# Design review: a minibinder against a Gemmatimonadota RNA-binding protein

The binder covers a largely hydrophobic, helical surface of an RNA-binding protein from Gemmatimonadota. This surface runs from an arginine near the target's N-terminus, across a band of leucines and valines, to a phenylalanine on a strand.

Target sequence: MSEGRGGSPERVGTLVEGLLRSQGLAEGVERALVFPEWAELVGPQIAQVATPVGFDRATLFVEVRSSAWLMELEMMERRILAQLNARRRRGKYERIVFRLAPGS

Starting binder sequence: SELEEEVEEAYKELISILKRKGNKMEEPVKKAYKEYKKIKKKLKKEEGGEKEVKELIEEFLRILKVLIWAPQN

Structure prediction before any mutation:
């Protein structure tokens, strides 16, 4: 059955990636994927005290539970960026804006 | 289909969000939806393309949902 079409995730993935790249969405989608991947990327200790709440272009906005952690995370910005960007090709973040969560 | 309805609902929701925020991604997302429909139509014409059509719909839906979830300023 050599003429059968290969219905495979690889082909669809290539088509969708091409679609996203052709429309200039690949960077935005890759940046948005940080949200479901947050805990894996930064580790459980940071994930327990800090949550991504939005992004704008290459800036990630992160809310932090306490002012003590806010100061610590601000000093760690470059290290956290390296963790976020380690496996990214197109949707790298350049800055993180940390702010205190409401009702902290 | 039910999946195609979910894509349309997610698309409308995403466009509404992007419009309210004046987000630059509004127009690219509209164009991506048009291209997704063209690709879907092409795959429907292919012999044995039913699996790929379903996979395309699922993958596009996943992307729309991620963009809805990740609030953009």
């Amino acid at each position: 059955m050599s003429e059968g079409r290969g219905g495979s995730p690889e082909r669809v993935g290539t088509l969708v990636e091409g679609l996203l790249r052709s429309q200039g969405l690949a960077e935005g989608v890759e940046r948005a994927l940080v949200f479901p991947e947050w805990a894996e990327l930064v580790g459980p200790q940071i994930a327990q005290v800090a949550t991504p709440v939005g992004f704008d272009r290459a800036t990630l906005f992160v809310e932090v539970r306490s002012s003590a952690w806010l100061m610590e995370l601000e000093m760690m910005e470059r290290r956290i960026l390296a963790q976020l960007n380690a496996r990214r090709r197109r949707g790298k973040y350049e800055r993180i804006v940390f702010r205190l969560a409401p009702g902290s | 289909s039910e999946l195609e309805e979910e894509v349309e609902e997610a698309y409308k929701e995403l466009i509404s969000i992007l419009k309210r925020k004046g987000n630059k991604m509004e127009e690219p997302v509209k164009k991506a939806y048009k291209e997704y429909k063209k690709i879907k139509k092409k795959l429907k014409k292919e012999e044995g393309g039913e699996k790929e059509v379903k996979e395309l719909i699922e993958e596009f839906l996943r992307i729309l949902k991620v963009l809805i979830w990740a609030p953009q300023n």

The binder's second helix lies along target Leu15, Leu19, Gln23 and Leu25, while its third runs from target Arg11 past Val29 and Ala32 to Phe35 and Phe55. All structures and outcomes here are computed, not measured, and rest on assessing the predicted interface. Each variant is compared with its parent, the best design up to that point.

## 1. Glu47Arg and Leu56Met

Binder Glu47 sits in a loop without lasting target contact, and Leu56, in the third helix, grazes target Val12 and Val16. Together the substitutions leave predicted binding about the same, so the parent stays. Met56 rests against target Leu15 and Val16, but the binder's tail loses contacts with target Phe55, possibly offsetting any gain.

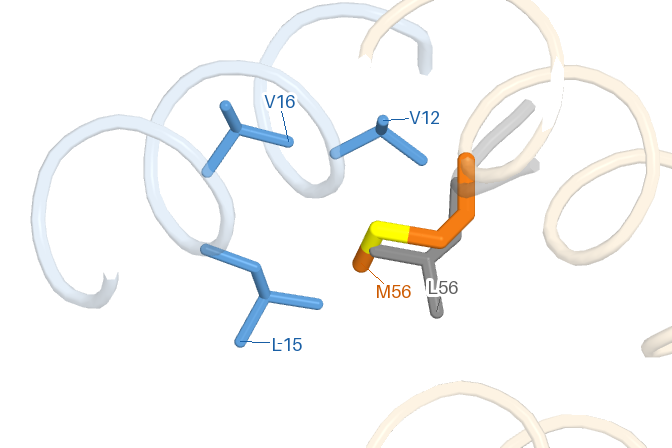
Leu56Met, with the old side chain in gray, the new one in orange, and target Val12, Leu15 and Val16 in blue. Throughout, dashed lines are the polar contacts of just the one model drawn; the description keeps to bonds found in a majority of the models.

## 2. Pro71Phe

Near the end of the third helix, binder Pro71 only brushes target Val53, Gly54 and Phe55. Phenylalanine here is predicted to boost binding, and the variant becomes the parent. The new ring packs against target Phe55, which probably outweighs the loss of the contact from binder Gln72 and the backbone hydrogen bond from binder Asn73 to that same residue.

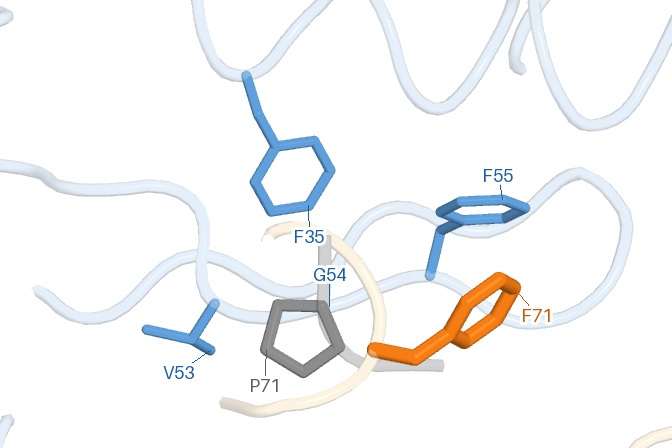
Pro71Phe with target Phe35, Val53, Gly54 and Phe55.

## 3. Lys31Arg

Binder Lys31, in the second helix, lies against target Gln23. With arginine, predicted binding is essentially unchanged, and the parent is kept. Arg31 adds hydrogen bonding to Gln23, including its backbone, but such bonds may do little more than replace those made with water.

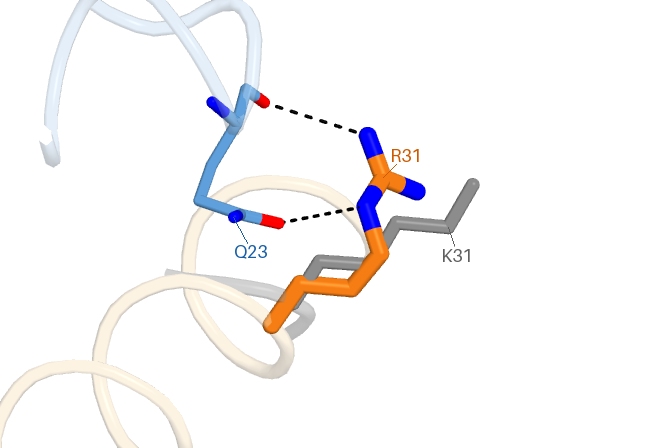
Lys31Arg beside target Gln23.

## 4. Ala70Lys

Binder Ala70, in the third helix, nestles among target Ala32, Phe35 and Phe55. Lysine is predicted to diminish binding sharply and is not adopted. Lys70 finds no stable contact, and binder Pro28 comes away from target Leu25. A long, charged side chain probably cannot fit the nonpolar space that the methyl group occupies.

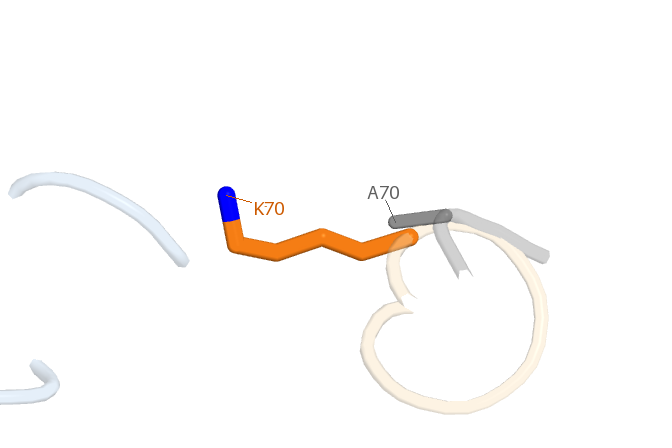
Ala70Lys, with the old binder laid onto the new pose and no target residue near enough to draw.

## 5. Ala32Asn

The binder's own Ala32, in the second helix, touches target Gln23. This substitution is predicted to diminish binding greatly, so alanine remains. Asn32 reaches target Leu19, Gln23 and Leu25, while binder Pro28 loses its hold on Leu25. The larger side chain may crowd the helices, and its amide is a poor match for leucines.

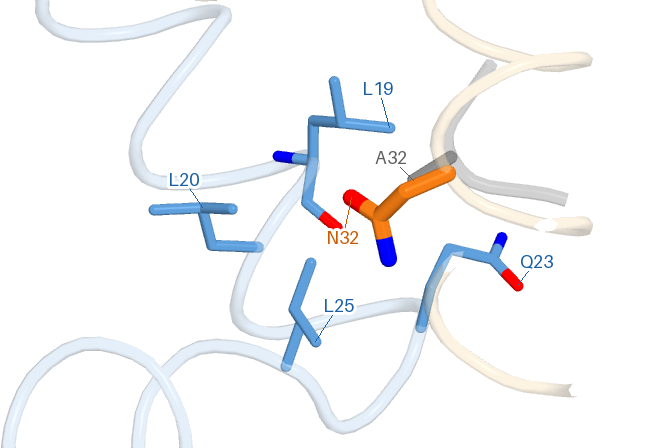
Ala32Asn among target Leu19, Leu20, Gln23 and Leu25.

## 6. Ile57Met

Binder Ile57 belongs to the third helix but has no persistent contact with the target. Methionine makes no appreciable difference to predicted binding and is not carried forward. It too stays clear of the target, which likely explains the result.

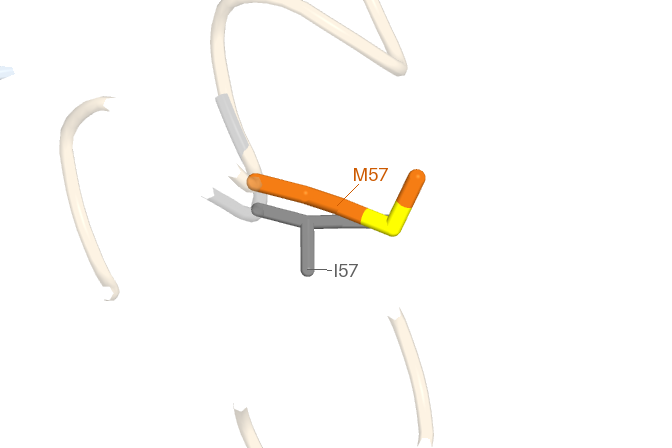
Ile57Met, with no target residue close enough to show.

## 7. Ala70Met

Methionine replaces binder Ala70, whose methyl group meets target Ala32, Phe35 and Phe55. The substitution is predicted to diminish binding steeply, and the parent stands. Met70 still meets target Ala32 and Phe55 but loses Phe35. Since a nonpolar replacement fares poorly just as lysine does, size is the likelier problem than charge alone.

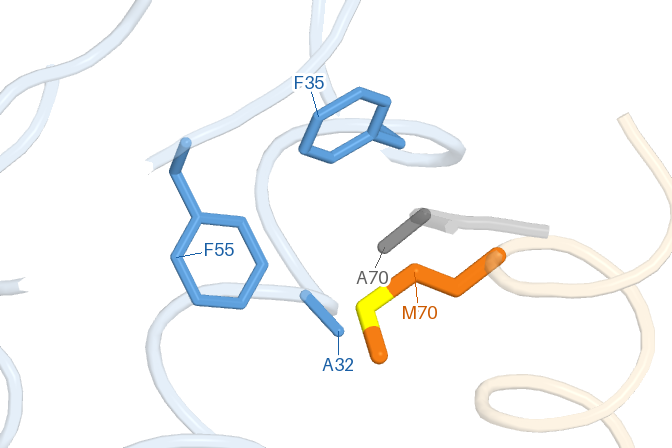
Ala70Met with target Ala32, Phe35 and Phe55.

## 8. Lys51Glu and Val66Ala

Both positions are in the binder's third helix: Lys51 has no regular target partner, while Val66 contacts target Ala32, Leu33 and Pro36. The pair is predicted to boost binding, and both join Phe71 in the new parent.

Ala66 keeps valine's partners, binder Leu67 gains target Ala32, and Glu51 stays off the interface. A smaller residue at 66 may let the helix settle closer, though the charge reversal could also help, and neither substitution is tested alone.

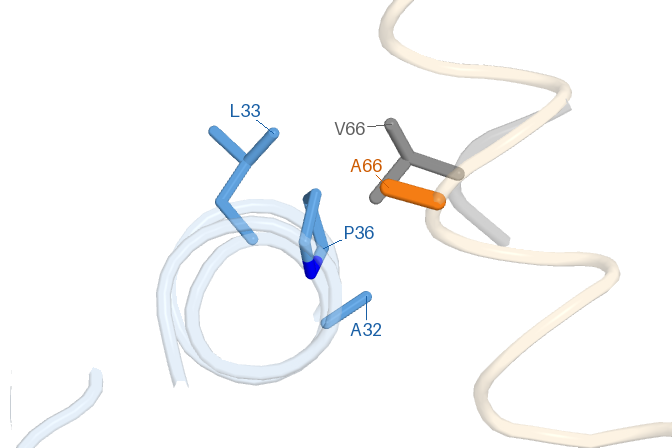
Val66Ala against target Ala32, Leu33 and Pro36.

## 9. Ala32Tyr and Leu56Phe

In this parent, binder Ala32 only skims target Leu19, Gln23 and Leu25, and binder Leu56 lightly meets target Val12 and Val16. Aromatic rings at both sites are predicted to diminish binding heavily, and neither is kept.

Tyr32 presses on target Leu19, Leu20 and Leu25, and Phe56 on Val12 and Val16. However, binder Lys31 loses target Gln23 and binder Glu52 loses target Val12, suggesting that one or both rings wedge the surfaces apart.

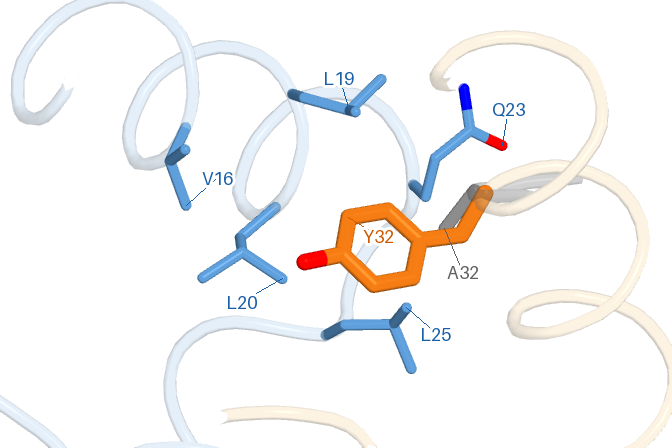
Ala32Tyr with target Val16, Leu19, Leu20, Gln23 and Leu25.

## 10. Lys31Asn

Binder Lys31, resting on target Gln23, becomes a shorter, neutral residue. Predicted binding holds level, and lysine stays. Asn31 preserves the contact and hydrogen bonds to Gln23, again suggesting that polar bonding here earns little.

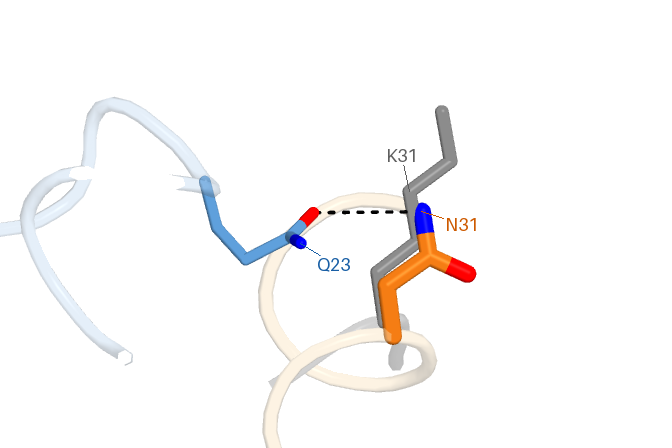
Lys31Asn next to target Gln23.

## 11. Pro28Thr and Ala32Met

In the binder's second helix, Pro28 leans on target Leu25, and Ala32 is just within reach of target Leu19, Gln23 and Leu25. Changing both is predicted to diminish binding by a wide margin, so the parent is retained.

Thr28 and Met32 each contact target Leu25, but binder Val29 loses it, and binder Lys31 leaves target Gln23. Crowding at binder position 32 would fit the earlier variants, although Thr28 may contribute.

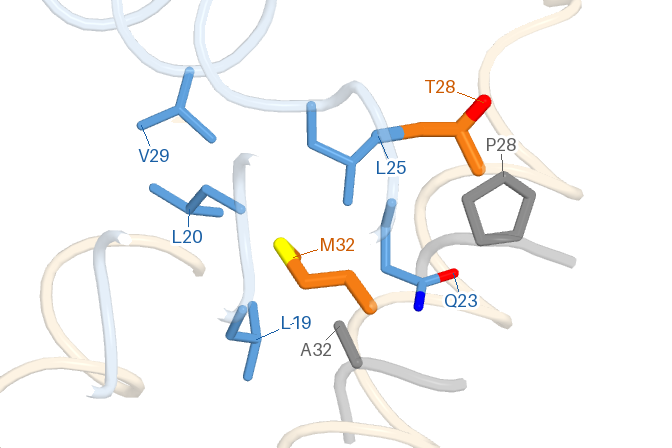
Ala32Met and Pro28Thr with target Leu19, Leu20, Gln23, Leu25 and Val29.

## 12. Ala66Arg and Ala70Val

Binder Ala66 sits against target Ala32, Leu33 and Pro36, and a turn later Ala70 meets target Ala32, Phe35 and Phe55. These substitutions are predicted to diminish binding severely and are dropped. The variant cannot be placed reliably on the target, so its contacts are unknown. Added bulk on a close-fitting face is a plausible cause, at either position or both.

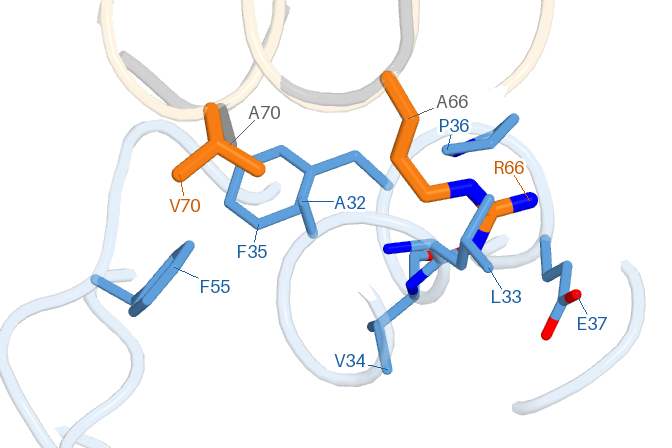
Ala70Val and Ala66Arg, laid onto the parent's pose, with target Ala32, Leu33, Val34, Phe35, Pro36, Glu37 and Phe55.

## 13. Phe71Pro

Binder Phe71, which lies against target Phe55, reverts to the starting proline. The reversal is predicted to diminish binding strongly, so phenylalanine stays. Pro71 makes only glancing contact with target Gly54 and Phe55, and binder Leu43 loses target Leu15. This supports the view that the ring anchors this end of the helix.

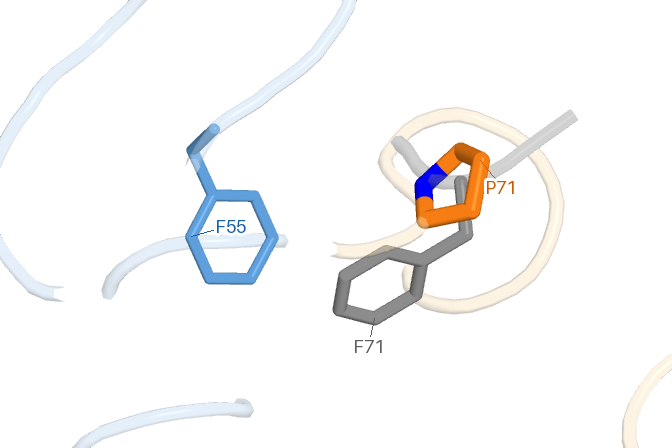
Phe71Pro beside target Phe55.

## 14. Phe60Tyr

Binder Phe60, in the third helix, makes marginal contact with target Leu19. Adding a hydroxyl leaves predicted binding much as it is, and the parent continues. Tyr60 sits more fully against Leu19, apparently too small a gain to matter.

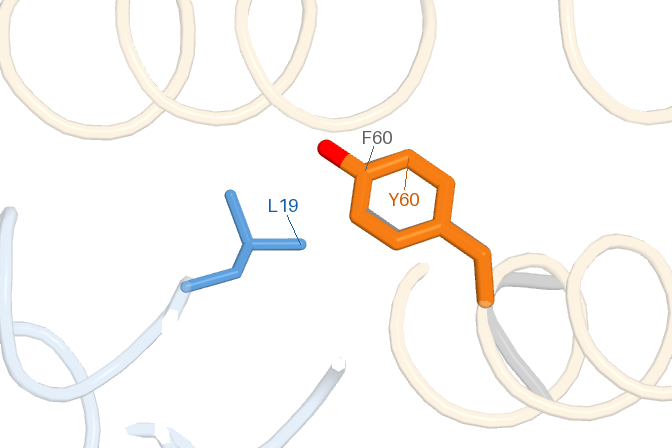
Phe60Tyr with target Leu19.

## 15. Glu46Gly

From the loop between the second and third helices, binder Glu46 forms a salt bridge with target Arg11. Glycine is predicted neither to boost nor to diminish binding noticeably, and it is not taken up. The bridge disappears, but binder Glu52 also pairs with Arg11 and may be sufficient.

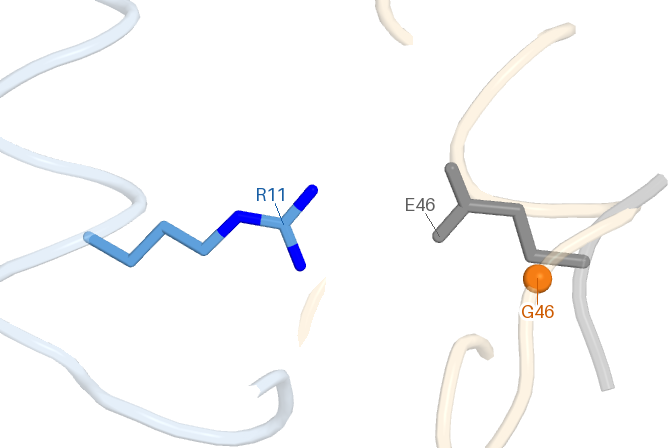
Glu46Gly with target Arg11.

## 16. Glu55Asp and Leu56Asp

Binder Glu55 lies on target Pro9 and Val12, while its neighbour Leu56 grazes target Val12 and Val16. Aspartate at both positions is predicted to diminish binding substantially, leaving the parent in place.

Asp55 loses steady contact, Asp56 meets target Leu15, and binder Glu46 and Glu52 both lose their salt bridges to target Arg11. A carboxylate in this hydrophobic patch probably unsettles the region, though the shortening at 55 cannot be excluded as a cause.

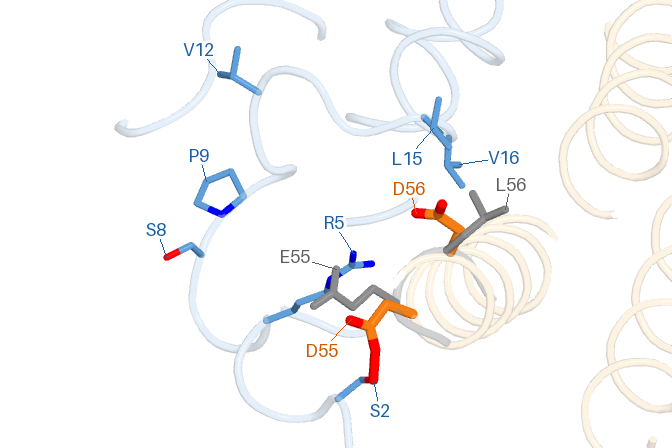
Glu55Asp and Leu56Asp with target Ser2, Arg5, Ser8, Pro9, Val12, Leu15 and Val16.

## 17. Lys31Thr

A small, branched side chain replaces binder Lys31 against target Gln23. Predicted binding hardly moves, so the parent stays. Thr31 keeps the contact, which several kinds of polar residue seem able to supply.

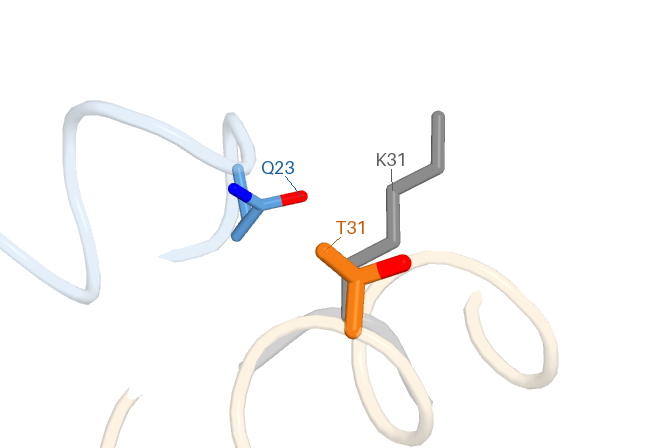
Lys31Thr alongside target Gln23.

## 18. Glu47Arg

Binder Glu47, the loop residue with no settled target contact, now has its charge reversed on its own. The predicted effect on binding is negligible, and glutamate is retained. Arg47 finds no lasting partner either, so its charge probably matters little.

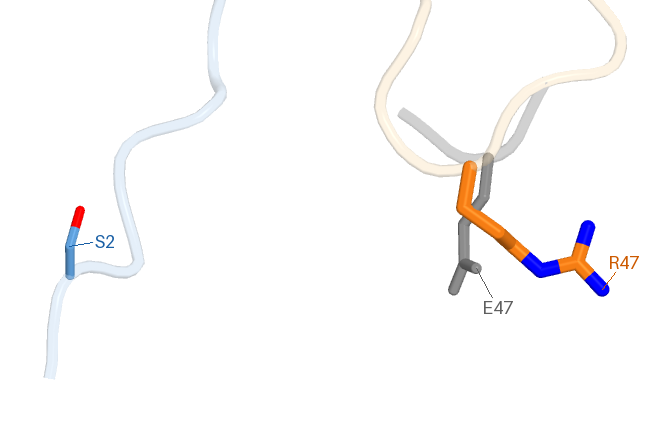
Glu47Arg with target Ser2.

## 19. Ala70Trp and Phe71Ile

Binder Ala70 contacts target Ala32, Phe35 and Phe55, and binder Phe71 also rests on Phe55. The combination is predicted to diminish binding markedly and is set aside.

Trp70 reaches target Gly28, Ala32 and Phe55 but loses Phe35, while Ile71 holds no stable contact. Binder Ala66 and Leu67 lose target Pro36 and Ala32, respectively. Bulk at 70 and loss of the ring at 71 probably both contribute.

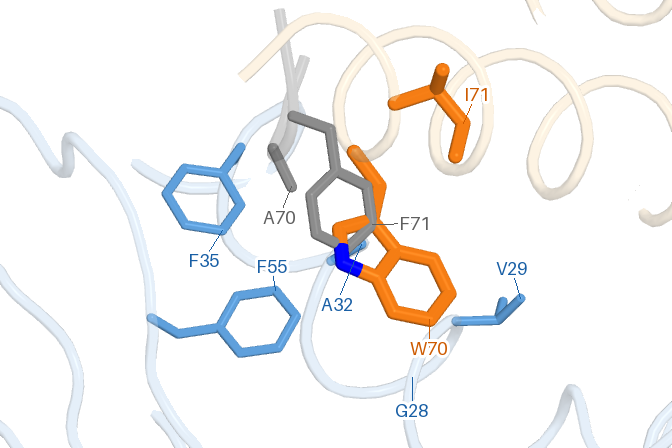
Ala70Trp and Phe71Ile with target Gly28, Val29, Ala32, Phe35 and Phe55.

## The resulting design

The best design is variant 8, carrying Lys51Glu, Val66Ala and Pro71Phe. Together these are predicted to boost binding greatly over the start, and the interface is modelled with confidence.

Final binder sequence: SELEEEVEEAYKELISILKRKGNKMEEPVKKAYKEYKKIKKKLKKEEGGEEEVKELIEEFLRILKALIWAFQN

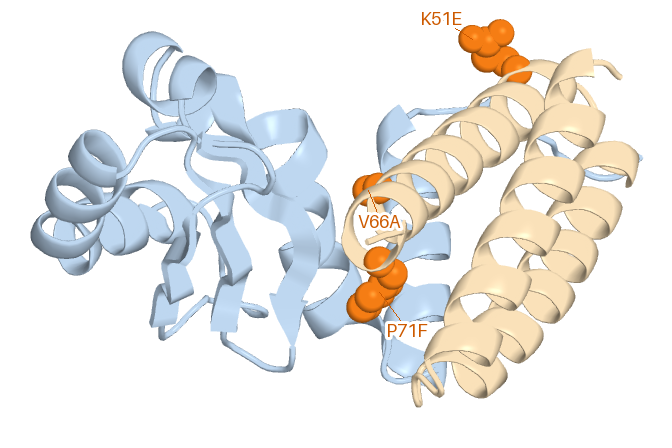
The whole final complex, with the target in pale blue, the binder in pale orange, and side chains that differ from the start as orange spheres.

## What this target wants from a binder

The predictions favor a third helix that lies close against target Ala32, Leu33, Phe35 and Pro36 and ends with an aromatic ring on target Phe55. Single substitutions support alanine at binder position 70 and phenylalanine at 71. Alanine at 66 is also favored, though only tested together with Glu51. Binder Ile63, Leu67 and Trp69 complete this hydrophobic face but are never varied.

On the binder's second helix, Met25, Pro28 and Val29 gather around target Leu25, while Ile39 and Leu43 cover target Leu19 and Leu15. Binder position 32 is best kept small. Near the target's N-terminus, the favored design pairs binder Glu52 with target Arg11 and keeps a nonpolar residue at 56, where methionine appears to serve as well as leucine.

The substitutions tried at binder positions 31, 46, 47, 57 and 60 make little predicted difference, even when a hydrogen bond is added or a salt bridge removed. The predictions argue against enlarging binder Ala32 or Ala70 and against removing the ring at 71. On the weaker evidence of paired substitutions, they also disfavor aspartate at 55 and 56 and arginine at 66.